# Side-chain changes in a nanobody against a DUF1579 protein

Target, a DUF1579 domain-containing protein from Cytophagales: MKNLLLICILLGSVSPANAQETSNPAIEKLAFLEGKWTGPAWISLGPNNSKTLTQKEDVQLMLNKNVLHVEGIGSENGKVLFHALGIISYNKQTEKYNFRAYRETGLSVDAYFIPKGEKWIEWGFDIGNGAKVKYNIRINEKGQWHEVGEFSPDGNKWYKNFEMTLDKTI

Starting nanobody binder, numbered sequentially along the chain: QVQLQESGGGLVQAGGSLRLSCAASGNILDLLLLGWYRQAPGKEREFVAAIPGSGVTGYADSVKGRFTISRDNAKNTVYLQMNSLKPEDTAVYYCASILSNYWGQGTQVTVSS

In silico complex, binder last:
Amino acid sequence: MKNLLLICILLGSVSPANAQETSNPAIEKLAFLEGKWTGPAWISLGPNNSKTLTQKEDVQLMLNKNVLHVEGIGSENGKVLFHALGIISYNKQTEKYNFRAYRETGLSVDAYFIPKGEKWIEWGFDIGNGAKVKYNIRINEKGQWHEVGEFSPDGNKWYKNFEMTLDKTI
Amino acid sequence: QVQLQESGGGLVQAGGSLRLSCAASGNILDLLLLGWYRQAPGKEREFVAAIPGSGVTGYADSVKGRFTISRDNAKNTVYLQMNSLKPEDTAVYYCASILSNYWGQGTQVTVSS
């Protein structure tokens, strides 16, 4: 075996010529989310205190439809208050989706991502110390992206703290 | 960037009261879900109380009825009123921005018998 340079060339050349066109049917099933979306996002700040942002989501099938790329931006009067980037992929060996997400703060998480029915997805993650979040995405009868977010401090009782309703613009 | 500063800890006798404060600053979304966790020596950090939104407060079973969490949104300050304290409540208490997984430095509460 030659040195590190040969290993790098081999890694580049081991990409099979006939694998470049394969797509993942599990990722293609998420195509109902593809497009640009905008609408109000409600967040709770505590009792009798909430805020509504303008949310935009840009969702693209990428890498020969092997991943779903999601970019979310929440703003108020033109000022960006939330910016997140996520990649959804599918592991054929485990038969599970993976969701890696990043925020503008540099915070990153590995989330579960579970289709629950027709145009219905639950995703979420463990925050730490028993705390969890979950979000449920549904496309409603008007074709809107409706999403409800919930928090649990210990995994037992859940509290709604987020809701958005987005219209597809492209 | 989130900044959290706890205060109000100290030594108190069993049955007594303390009020903890957490001054919070940062992006409004990072301050969305504020709460309290605690860690006793040799134990894992555990949930105490949170204000998750929609007018609801959440408490660990071990503190229900004794502790009250509140928030002054104008000051971005969260309070934990701790009544009927027990020696088992002895711990370092941490304010948390839960969704950002960011924690303050903690404040010691010691409850003597």

All structures and binding outcomes described here were computed, not measured.

## D30E + T57M

In the binder, Asp30 (CDR1) formed a salt bridge with target Arg103, and Thr57 (CDR2) grazed target Tyr159. The predicted outcome of D30E + T57M was no real change in binding, so the starting design remained the baseline. Glu30 only brushed target Thr105, and Met57 made marginal contacts, suggesting that the salt bridge was dispensable here.

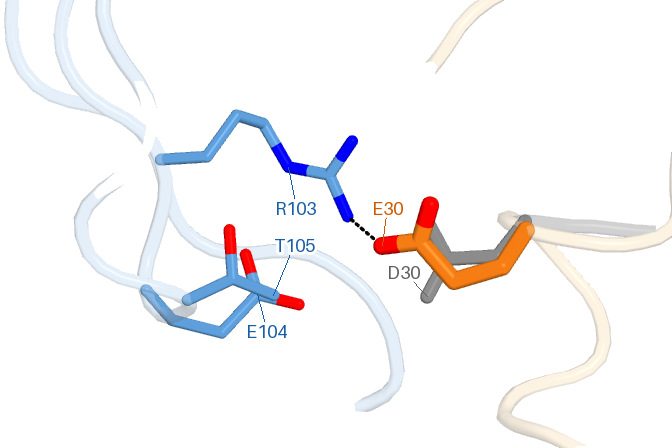
D30E near target Arg103, Glu104 and Thr105, with the old side chain gray, the new one orange and target residues blue. These views use one predicted model apiece and draw its polar contacts as dashes; the discussion ignores those that don't recur across predictions.

## L33F

Binder Leu33 (CDR1) lay against target Phe151. When modeled, L33F appeared to leave binding unaffected and was not retained. The aromatic ring met the same residue and found no new partner.

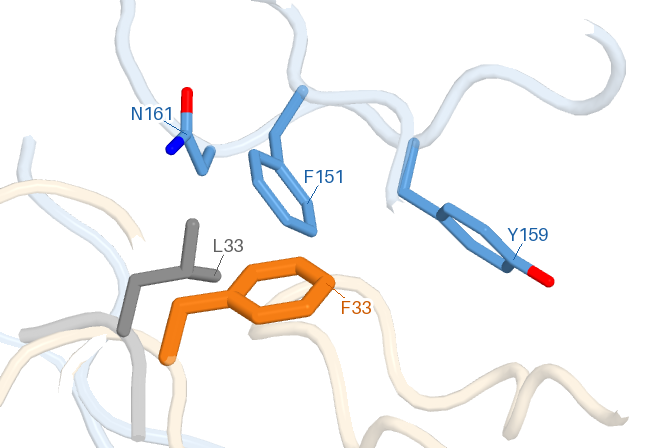
L33F with target Phe151, Tyr159 and Asn161.

## L32P + N101D

Binder Leu32 (CDR1) contacted target Ile43 and Leu45, while Asn101 (CDR3) skimmed target Ile127. Together, the changes impaired predicted binding and were discarded. The mutant could not be placed reliably on the target. Proline may have distorted CDR1, or the new charge may have suited nonpolar surroundings poorly.

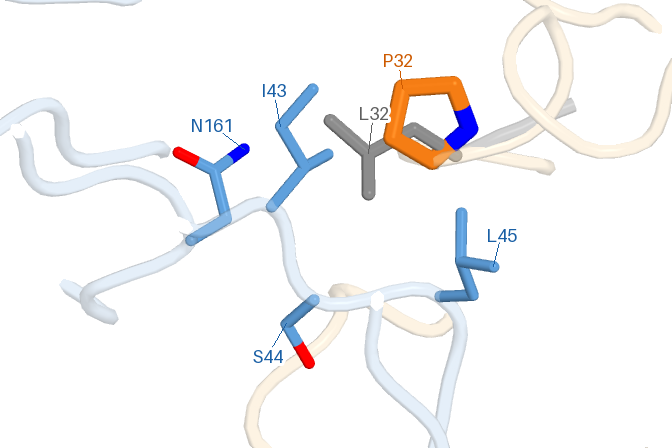
L32P with target Ile43, Leu45 and Asn161.

## V56H

Binder Val56 (CDR2) rested on target Tyr159. V56H was predicted to be neutral, and the baseline stood. Histidine kept the contact, suggesting tolerance of a larger, more polar group.

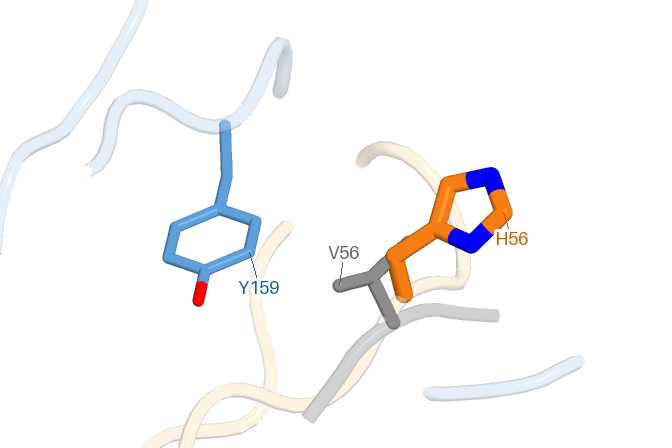
V56H beside target Tyr159.

## L29R + V56L

Binder Leu29 (CDR1) sat among target Ile43, Leu53, Leu81 and Phe82, and Val56 met target Tyr159. With L29R + V56L, binding was expected to be poorer, and both changes were dropped. No dependable binding mode emerged. A charge in that hydrophobic cluster was the likelier cause, although neither change was tested alone.

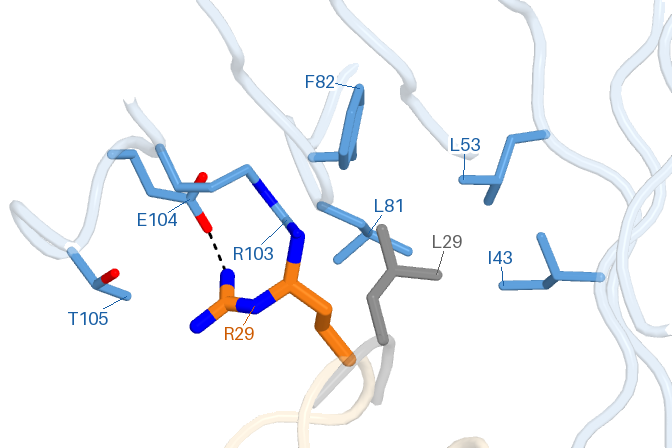
L29R with target Ile43, Leu53, Leu81, Phe82 and Arg103.

## S54G

Binder Ser54 (CDR2) hydrogen-bonded through its backbone to target Ser44 and through its hydroxyl to the backbone of target Lys160. S54G produced no real change in computed binding and was not kept. Only the Ser44 bond survived, so the hydroxyl seemed to contribute little in this arrangement.

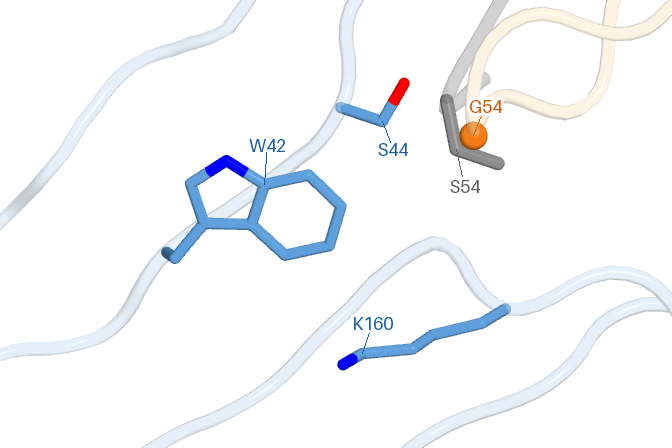
S54G with target Trp42, Ser44 and Lys160.

## V56N

Binder Val56, against target Tyr159, was changed to asparagine. Modeled binding appeared unaffected, leaving the baseline as it was. Asn56 still met the ring, again suggesting that the site tolerated polarity.

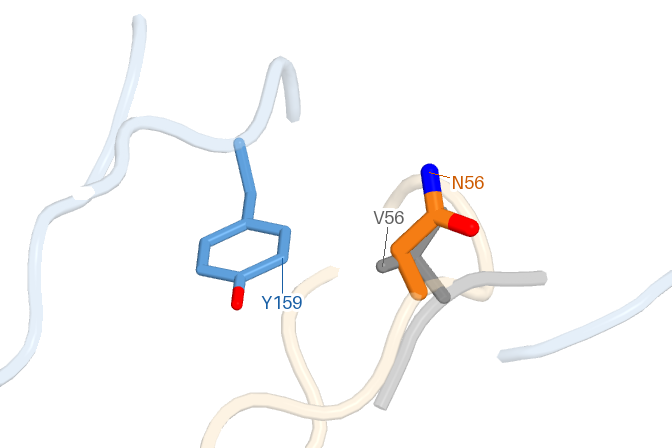
V56N beside target Tyr159.

## L34M

Binder Leu34 (CDR1) had no persistent contact with the target. L34M greatly improved predicted binding, and this mutant became the baseline. Met34 made no lasting contact either, but the binder repositioned: its framework Phe47 gained target Ile127, Gly128 and Ala131, while its Leu32 left target Leu45. The effect was presumably indirect, perhaps through packing within the nanobody.

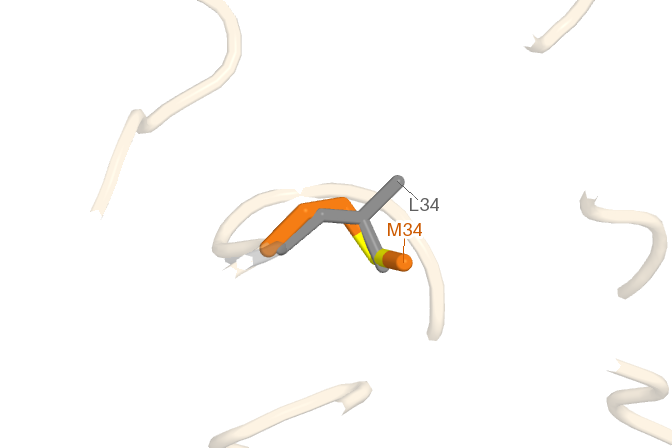
L34M, with the old binder superposed on the new pose and no target residue near enough to draw.

## T57A

Binder Thr57 now lightly touched target Phe151 and Pro153. T57A was predicted to be strongly detrimental and was rejected. Ala57 still grazed Pro153, but binder Phe47 lost target Ile127 and binder Val56 lost Phe151, while CDR3 gained hydrogen bonds. Threonine may have supported CDR2, since its own contacts hardly explained the loss.

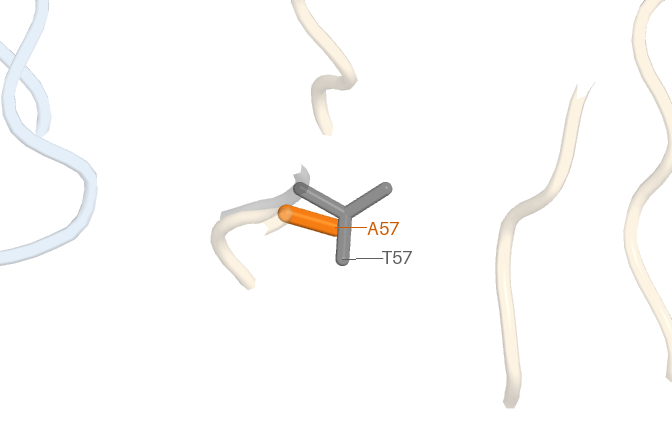
T57A, with no target residue near enough to draw.

## N101Q

Binder Asn101 now hydrogen-bonded to the backbone of target Ser108. With N101Q, binding was expected to be far poorer, so asparagine stayed. Gln101 lay against target Val109 instead, and binder Leu99 lost target Phe125. The extra methylene probably carried the amide out of bonding position.

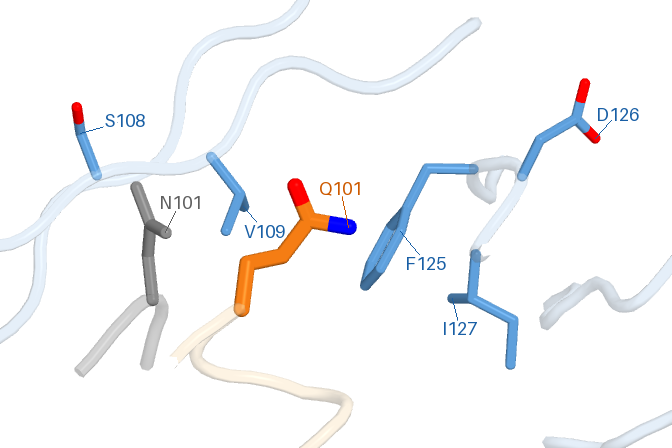
N101Q with target Ser108, Val109 and Phe125.

## S54G

In the Met34 baseline, binder Ser54 only skirted target residues Ser44 to Pro47. The predicted outcome of S54G this time was a large loss of binding, and serine was kept. Gly54 had the same faint contacts, but the binder moved, and its Tyr37 and Phe47 lost their interactions with target Ile127. This arrangement may have been more sensitive to loop flexibility than the original one.

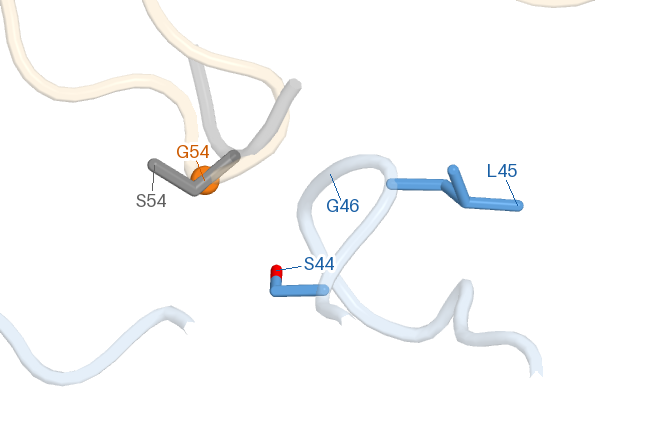
S54G with target Ser44, Leu45 and Gly46.

## I28S + A50S

Binder Ile28 (CDR1) contacted target Leu45 and Lys51, and Ala50 (CDR2) contacted target Phe151. When modeled, I28S + A50S appeared to impair binding severely and was discarded. Both serines made only faint contact, and binder Tyr37 and Phe47 again lost their interactions with target Ile127. Hydroxyl groups probably suited these largely nonpolar surfaces poorly, though the two effects were not separated.

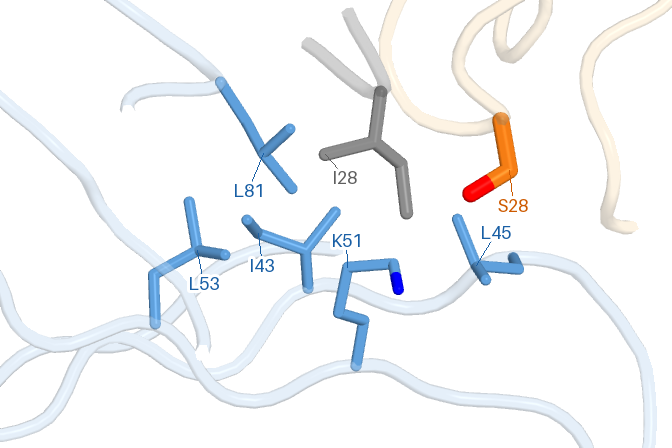
I28S with target Ile43, Leu45 and Lys51.

## P52L

Binder Pro52 (CDR2) lay against target Phe151. Introducing P52L improved predicted binding, giving a new baseline. Leu52 kept Phe151 and also reached target Asn161, as did binder Leu32, while binder Leu99 exchanged target Phe125 for Val133. The longer side chain probably covered this surface better, outweighing lost hydrogen bonds to the backbone of target Leu45 and Gly46.

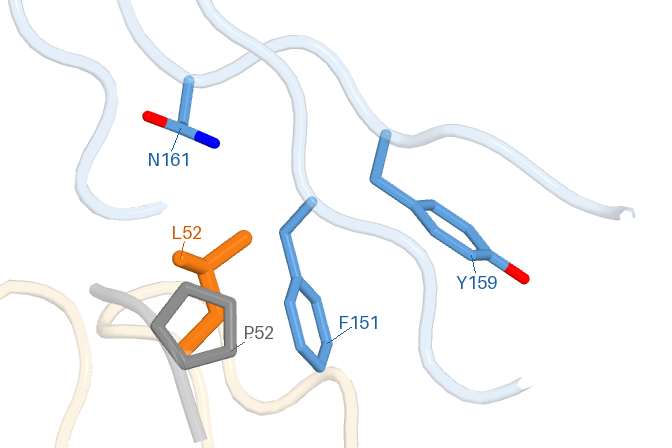
P52L with target Phe151, Tyr159 and Asn161.

## L33I

Binder Leu33 still contacted target Phe151. L33I was predicted to be highly detrimental and was not adopted. Ile33 retained that contact, but binder Tyr37 lost its hydrogen bond to target Ile127, and binder Phe47 lost target Ile127 and Ala131. Branching next to the backbone, absent from both leucine and the phenylalanine tolerated earlier, may have disturbed the fit.

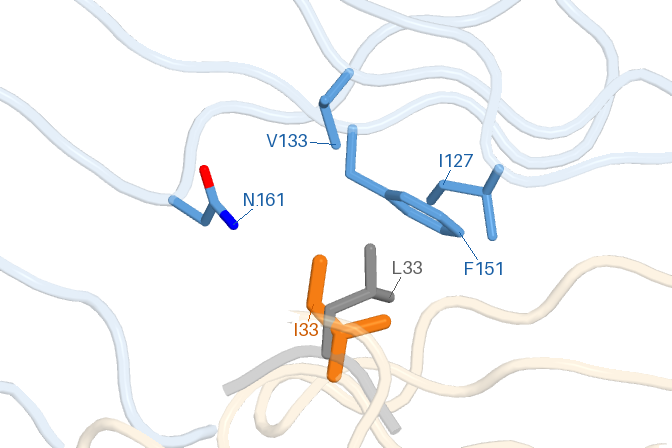
L33I with target Ile127, Val133, Phe151 and Asn161.

## L32V + G53A

Binder Leu32 contacted target Ile43 and Asn161, and Gly53 (CDR2) grazed target Leu45. With L32V + G53A, binding was expected to be better, and both changes entered the baseline. Val32 kept only Asn161, while Ala53 settled against Leu45. Binder Leu29 gained target Leu81 but lost Phe82. The added methyl may have filled a nonpolar gap, but neither change could be credited alone.

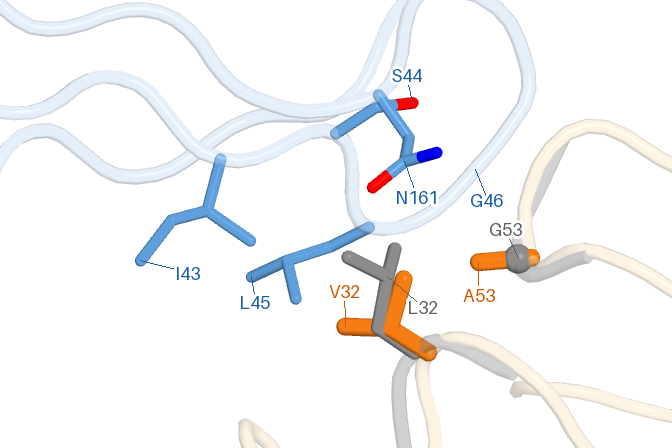
L32V + G53A with target Ile43, Leu45 and Asn161.

## G58A

Binder Gly58 (CDR2) made slight contact with target Pro153. G58A brought no real change in predicted binding and was not retained. Binder Ala58 and Val56 both engaged Pro153, but binder Ala50 lost target Phe151, possibly offsetting the gain.

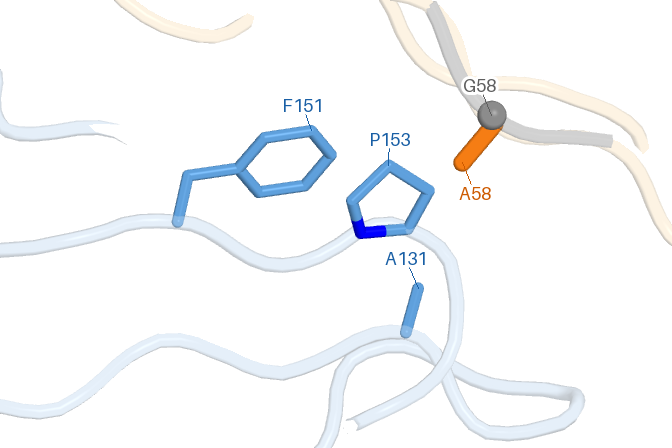
G58A with target Ala131, Phe151 and Pro153.

## V56N + T57I

Binder Val56 now spanned target Phe151 and Tyr159, and Thr57 brushed target Pro153. When modeled, V56N + T57I appeared to impair binding, so the baseline stood. Asn56 kept only Tyr159, and Ile57 remained peripheral. Asparagine, neutral earlier, may have become costly once this position also met Phe151, although T57I could have contributed.

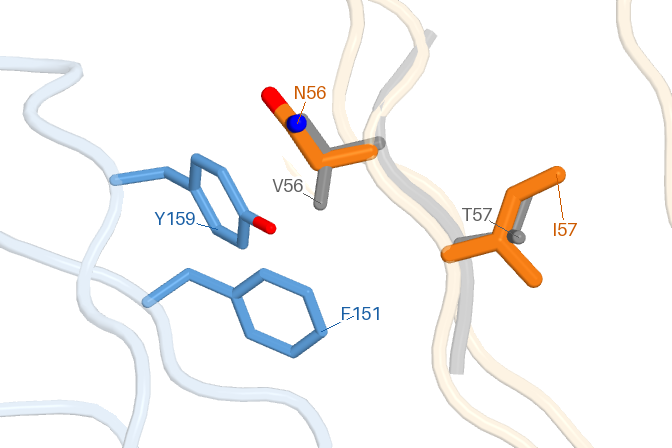
V56N + T57I with target Phe151 and Tyr159.

## Final design and target preferences

The best design carried L32V + L34M + P52L + G53A. It was predicted to bind far better than the starting nanobody, with a confidently modeled interface.

Final sequence: QVQLQESGGGLVQAGGSLRLSCAASGNILDLVLMGWYRQAPGKEREFVAAILASGVTGYADSVKGRFTISRDNAKNTVYLQMNSLKPEDTAVYYCASILSNYWGQGTQVTVSS

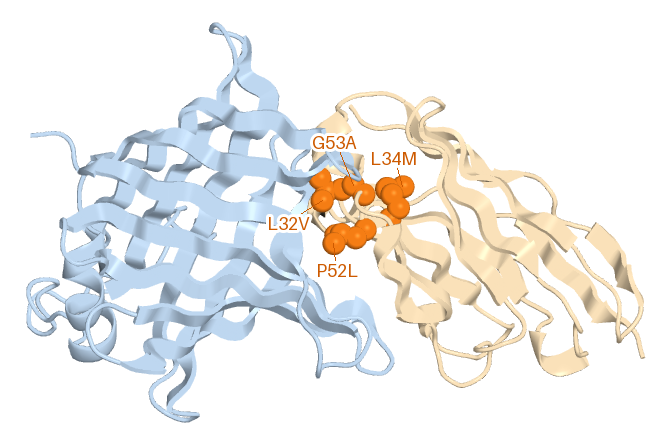
The final complex, with the target pale blue, the binder pale orange and side chains differing from the start as orange spheres.

The predictions favored nonpolar coverage of two target patches. Binder Ile28, Leu29 and Ala53 covered the one formed by Ile43, Leu45, Leu53 and Leu81. Binder Val32, Leu33, Ala50, Leu52 and Val56 covered the one formed by Phe151, Tyr159 and Asn161.

They also favored seating the binder's aromatic Tyr37 and Phe47 against target residues Ile127 to Ala131, an arrangement weakened in most of the large losses. Binder Asn101 supplied a short amide for the backbone of target Ser108. Away from direct contact, the binder did best with Met34, and thereafter with Ser54 and Thr57 preserved.

Changes to avoid in the Met34 background were glutamine at binder position 101, isoleucine at 33, glycine at 54 and alanine at 57. On the weaker evidence of paired changes, the predictions also disfavored proline at 32 and charged or polar side chains at the nonpolar contacts made by binder positions 28, 29 and 50.